The starting design was a 112-residue nanobody (VHH) modelled against a CheY-like chemotaxis protein from Rhizobiaceae.

Target: MQEQNKTALVLDDEMLIALDVEAMLFDLGFARVTVVPSVSEALDYLSREKPDAAVIDFHVRGKNCEPVAGALRSLGVPTVIHSGTSFDPDYHGTFFADFPWLAKPSSREHLASSLSAAIDQSKLTTD

Starting nanobody: EVQLVESGGGLVQAGGSLRLSCVASGIISANSLLAWYRQPPGNERDWVATIIRGKTSYADSVKGRFTVSRDNAKNTLYLQMNSLEPEDTATYYCWDARRDIWGQGTLVTVSS

This is the structural model for those sequences.
């Protein structure tokens, strides 16, 4: 698998967390990482570009990431939800049941396995 | 000055249909990301549907019943709502993601 020119999107309004995720993505071979701190900036980015993978904080500035995750899924982008809590369908809703869930704080190893799961899920779909 | 104006709301019986419109004026392009949200009485504003680069996405609660579409020539975003349920009762808002601007909303009431 070639990773040249691979790009990633990070949605997180906590700068230290976002930079940590960015560094881990560079270590995993992404050539460019775009960090955005809000749902509106994430959606604006997606209106212009399609990243090869995304790591999306569940809540950013009082809004959940549902529209960003939905857009990424409709574009076929492998996506990991990054959250301070474990996934709970009663609290988070069933919309997120099909996304790999990465608990904060994350390690490079956990990020890599979550991304691999997201990539494998996207490969099971045509188009 | 940028403005989003929703219309098409009203009272409808369960099982019925409505078509909402959001007309964008000013420098908002219909190719900008516009999305539909709704605010049920006494609740927070919830995401409904987005159209981005020709791809559509929907909240689970409306999937299969609602369709978002765009007419670039009219600078207008549409939400076709079919098989309406009382739980769809809400004020519906159009949102410009780039500028984080909301319309004034249009009320949809679904009676049983």

Nothing was measured in a lab, so the structures and outcomes are all computed. Residues are numbered sequentially along each chain, not by an antibody scheme.

The nanobody lay across two target helices. On the first, its L33, W95 and A97 gathered around L43, I52 rested on L46, and R98 formed a salt bridge with D44. Its R53 hydrogen-bonded to the backbone of the target's R48, just beyond. On the second helix, the binder's K55 met S74 and L75, and its S57 met G70. From the framework, W47 covered the target's E66, P67 and F95, while D60 hydrogen-bonded to T94 and the F95 backbone. The binder's D100 paired with the target's K63.

## Trial 1: positions 58 and 97

Changing Y to D at position 58 and A to P at position 97 left predicted affinity about the same. Position 58 only grazed the target's F95 either way, so the aromatic ring probably had little to lose. P97 kept alanine's contact with the target's L43 and added S40, without evident benefit. The starting design remained the parent sequence.

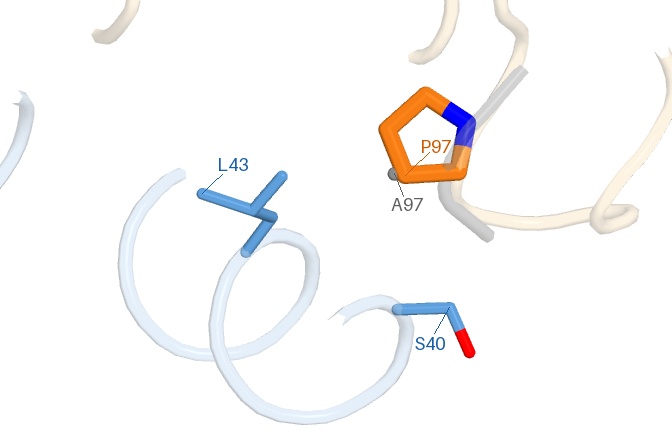
A to P at position 97 beside target S40 and L43, with the old side chain gray, the new one orange and target residues blue. These views use one predicted model apiece and draw its polar contacts as dashes; the text counts only contacts that most of the models share.

## Trial 2: positions 52 and 97

Modelling I to A at position 52 with A to I at position 97 suggested far poorer binding. The variant had no reliable placement on the target, so its contacts could not be read. Alanine may have been too short to reach the target's L46, or isoleucine too bulky against its L43. Neither mutation was kept.

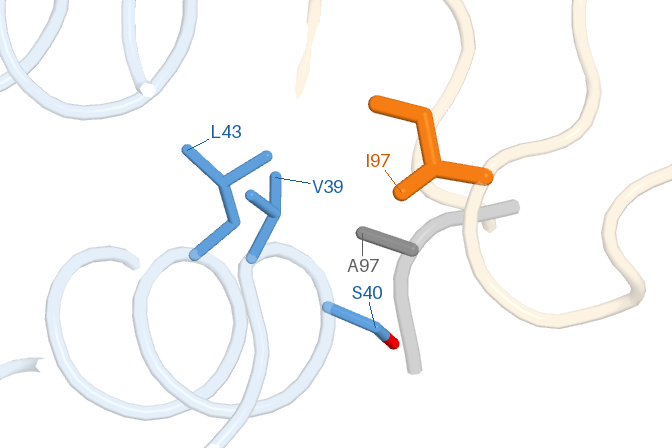
A to I at position 97, with target V39, S40 and L43.

## Trial 3: positions 29 and 52

With S to P at position 29 and I to V at position 52, the target was expected to be held much more weakly. No convincing complex emerged, and the pair was dropped. S29 had made no consistent contact, but proline restricts the backbone and could have reshaped CDR1. Valine removed just one carbon from the side chain touching the target's L46. This trial could not separate the two effects.

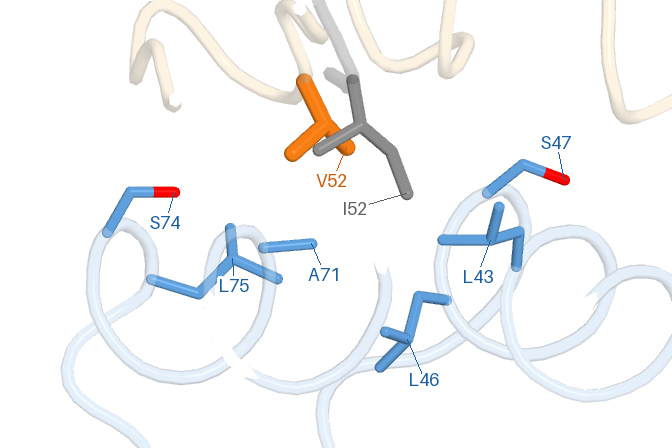
I to V at position 52, with target L43, L46, S47, A71, S74 and L75.

## Trial 4: positions 33 and 57

When L to F at position 33 and S to T at position 57 were applied, predicted binding weakened sharply. L33 had fitted against the target's L43 and S47, and S57 against its G70, but the variant's position was uncertain. Both replacements are larger, and glycine lets a partner come very close, so crowding was plausible at either site. The parent sequence stayed.

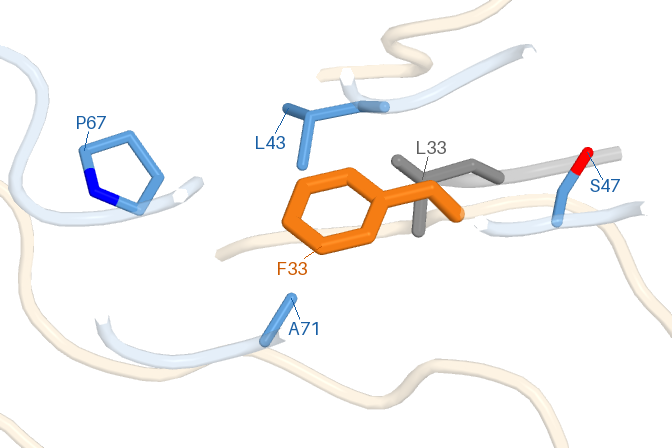
L to F at position 33, with target L43, S47, P67 and A71.

## Trial 5: positions 52 and 98

Computationally, the binder carrying I to Y at position 52 and R to Y at position 98 bound far worse than the parent sequence. It found no dependable docking arrangement and was discarded. Tyrosine put a large ring where isoleucine had met the target's L46, and at 98 it could not replace the salt bridge to the target's D44.

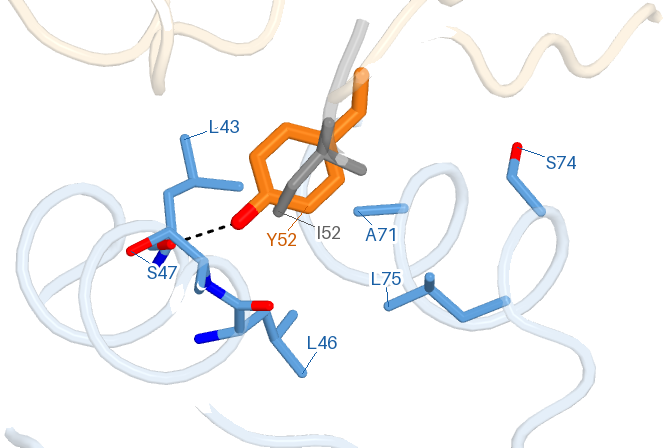
I to Y at position 52, with target L43, L46, S47, A71, S74 and L75.

## Trial 6: positions 33 and 98

Swapping L to Y at position 33 and R to G at position 98 greatly lowered predicted affinity. The binder could not be placed with confidence, and neither mutation was retained. A second aromatic at 33 may have fitted poorly against the target's L43 and S47. Glycine, meanwhile, removed the charge facing the target's D44 and may have loosened CDR3.

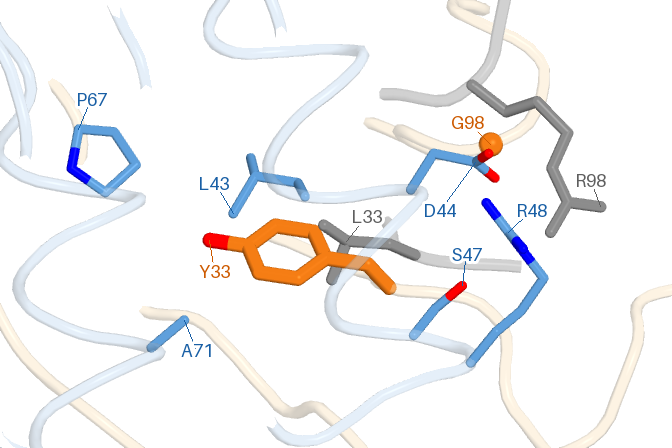
L to Y at position 33 and R to G at position 98, with target L43, D44, S47, R48, P67 and A71.

## Trial 7: positions 33 and 98

The calculation for L to M at position 33 and R to T at position 98 pointed to much poorer binding. Again no trustworthy complex formed, and the pair was set aside. Methionine is a mild substitute for leucine, which cast suspicion on losing the arginine's bridge to the target's D44. Still, leucine's branched shape may have mattered against the target's L43.

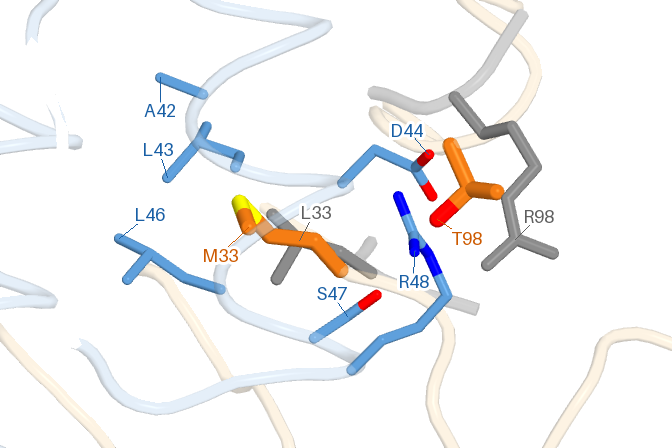
R to T at position 98 and L to M at position 33, overlaid on the parent's pose near target L43, D44, S47 and R48.

## Trial 8: positions 50 and 52

Adopting T to I at position 50 and I to K at position 52 was predicted to loosen the hold on the target greatly. T50 had only brushed the target's P67, while I52 had made a nonpolar contact with its L46. The variant's orientation was unresolved, but burying a lysine charge there would probably be costly. Both mutations were rejected.

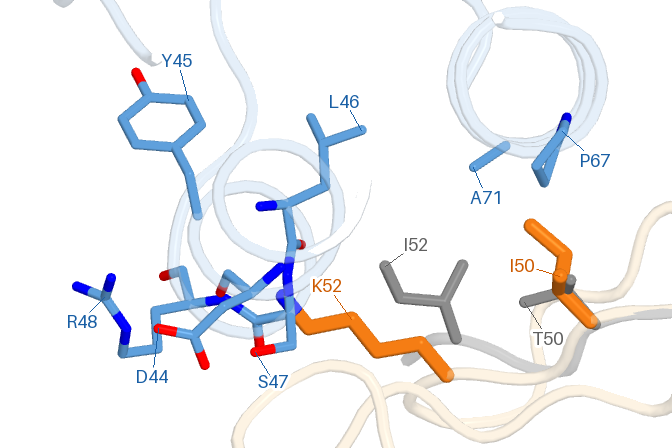
I to K at position 52 and T to I at position 50, overlaid on the parent's pose near target L46, S47, P67 and A71.

## Trial 9: positions 52 and 98

Once I to Y at position 52 and R to W at position 98 were introduced, the modelled interaction weakened drastically. As in trial 5, no credible complex appeared. A larger aromatic at 98 did not rescue the combination, which still lacked isoleucine against the target's L46 and a charge opposite its D44. Nothing was carried forward.

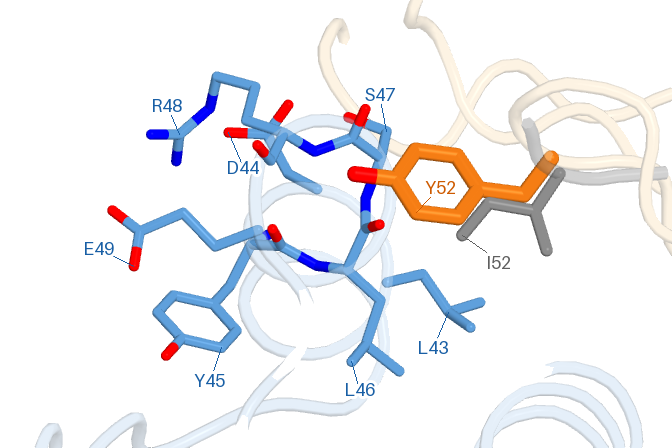
I to Y at position 52, overlaid on the parent's pose near target L43, L46 and S47.

## Trial 10: positions 57 and 100

The binder with S to R at position 57 and D to N at position 100 compared very unfavorably with the parent sequence in predicted binding. It had no well-defined pose and was dropped. Arginine may have been too large opposite the target's G70, and could have been repelled by its nearby R73. Asparagine also gave up the salt bridge to the target's K63.

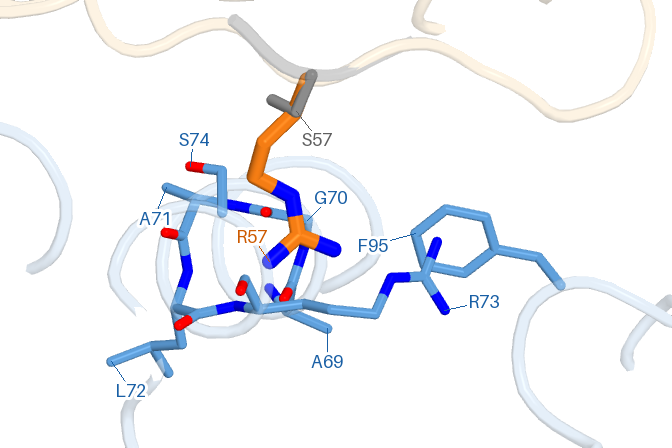
S to R at position 57, overlaid on the parent's pose near target G70, R73, S74 and F95.

## Trial 11: positions 53 and 95

Changing R to E at position 53 and W to D at position 95 cut predicted affinity steeply. The complex became uncertain, and the parent sequence stayed. Glutamate cannot donate arginine's hydrogen bond to the target's R48 backbone, and it brought negative charge near the target's E49. Aspartate replaced a broad ring that had covered the target's V39, S40 and L43. Either loss could have been enough.

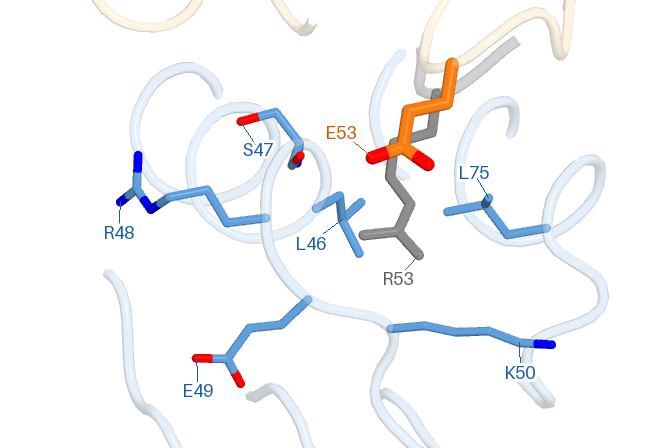
R to E at position 53, with target L46, S47, R48, E49, K50 and L75.

## Trial 12: positions 52 and 57

Evaluating I to Y at position 52 with S to A at position 57 suggested far weaker binding. This variant also lacked a reliable pose and was discarded. Alanine should not have crowded the target's G70, though it did remove a hydroxyl. Tyrosine at 52 had now fared badly with three different partners, hinting that the space by the target's L46 did not suit a ring.

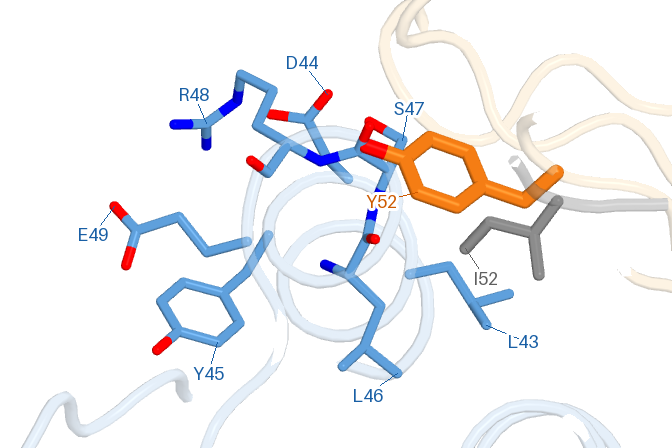
I to Y at position 52, superimposed on the parent's pose beside target L43, L46 and S47.

## Trial 13: positions 55 and 97

With K to N at position 55 and A to S at position 97, the target was expected to be held far less tightly. N55 still touched the target's S74 and L75, but S97 lost alanine's contact with its L43 and only skimmed S40. A polar hydroxyl may have suited that leucine poorly, although such small contact changes did not fully explain so large a drop. Neither mutation was kept.

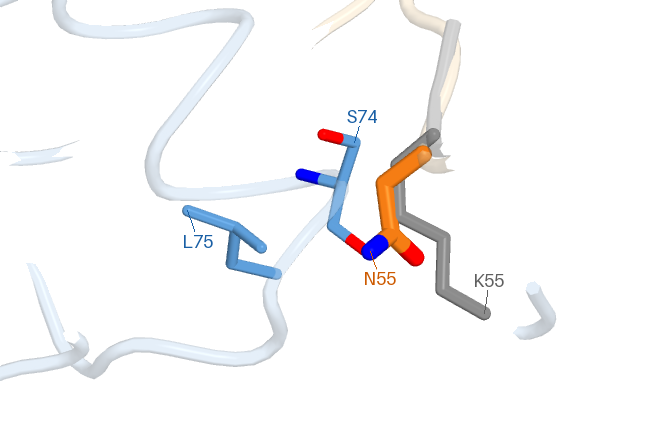
K to N at position 55, with target S74 and L75.

## Trial 14: positions 31 and 52

When N to S at position 31 and I to V at position 52 were applied, predicted binding strengthened. S31 lightly touched the target's S47, where asparagine had made no stable contact, and V52 stayed against its L46. The binder's L34 also gained contact with the target's L43 as A97 lost it, suggesting a small repositioning.

This became the parent sequence. It differed from the trial 3 variant only at 29 and 31, so valine itself was tolerated and the proline looked the likelier culprit there.

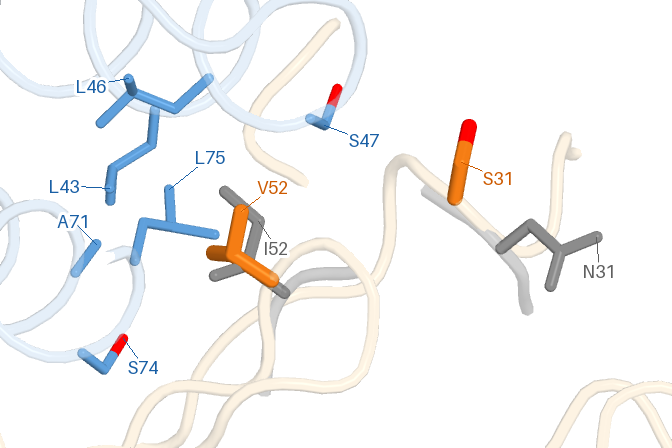
I to V at position 52 and N to S at position 31, with target L43, L46, S47, A71, S74 and L75.

## Trial 15: positions 53 and 55

Computationally, the binder carrying R to T at position 53 and K to R at position 55 bound much worse than the new parent sequence. It could not be docked convincingly and was dropped. R53 had lain against the target's S47 and L75 while bonding to the R48 backbone, a span threonine probably could not cover. Arginine at 55 kept the charge, but may have fitted differently against the target's S74 and L75.

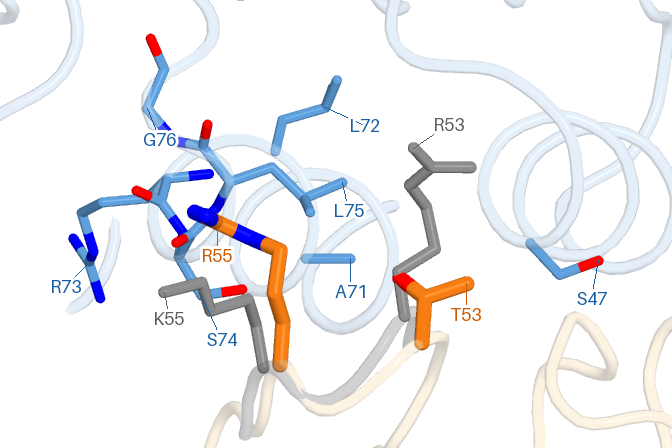
R to T at position 53 and K to R at position 55, overlaid on the parent's pose near target S47, S74 and L75.

## Trial 16: positions 99 and 100

Changing R to N at position 99 and D to K at position 100 raised predicted affinity. Position 99 made no lasting contact in either form. D100 had been resting against the target's S40, whereas K100 formed a salt bridge with its D44. That pairing plausibly helped, though it was not tested alone.

Elsewhere, the binder's S31 gained a hydrogen bond to the target's S47 backbone, and L33 regained L43 and S47. Three binder contacts lapsed: L34 with L43, V52 with L46, and R53 with S47. Both mutations were kept.

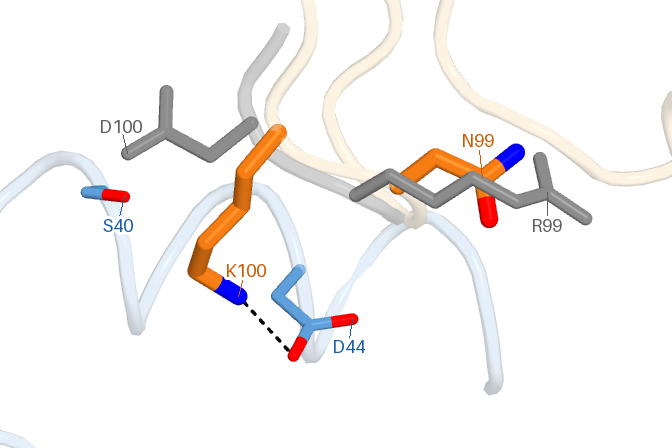
D to K at position 100 and R to N at position 99, with the old binder overlaid on the new pose near target S40 and D44.

## What the predictions favor

The best design came from trial 16 and carried S31, V52, N99 and K100. It had a confidently modelled interface and far better predicted binding than the start.

Final nanobody: EVQLVESGGGLVQAGGSLRLSCVASGIISASSLLAWYRQPPGNERDWVATIVRGKTSYADSVKGRFTVSRDNAKNTLYLQMNSLEPEDTATYYCWDARNKIWGQGTLVTVSS

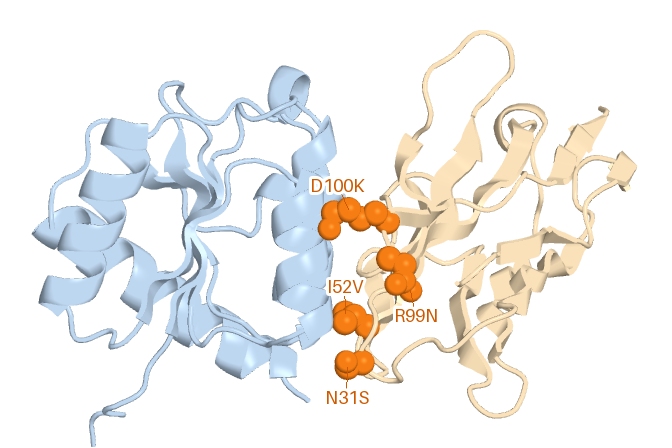
The final complex, with the target pale blue, the binder pale orange and side chains that differ from the start shown as orange spheres.

The predictions favor compact nonpolar side chains on the target's leucines: binder L33 and A97 against L43, and V52 near L46 and L75. They favor a positive partner for the target's D44, supplied first by R98 and finally by K100. The target's backbone from L46 to R48 took hydrogen bonds from the binder's S31, R53 and R98, so donors with suitable reach belong there.

The binder's small S57 stayed opposite G70, and its K55 beside S74. Framework W47 on E66, P67 and F95, and D60 bonded to T94 and F95, also persisted, but were never varied.

The predictions argue against aromatics at binder positions 33 and 52, a charge at 52, proline at 29, bulk at 57, a bulky or polar residue at 97, and giving up R53, W95 or R98. Since the mutations came in pairs, these are cautions drawn from combinations rather than proven single-residue effects.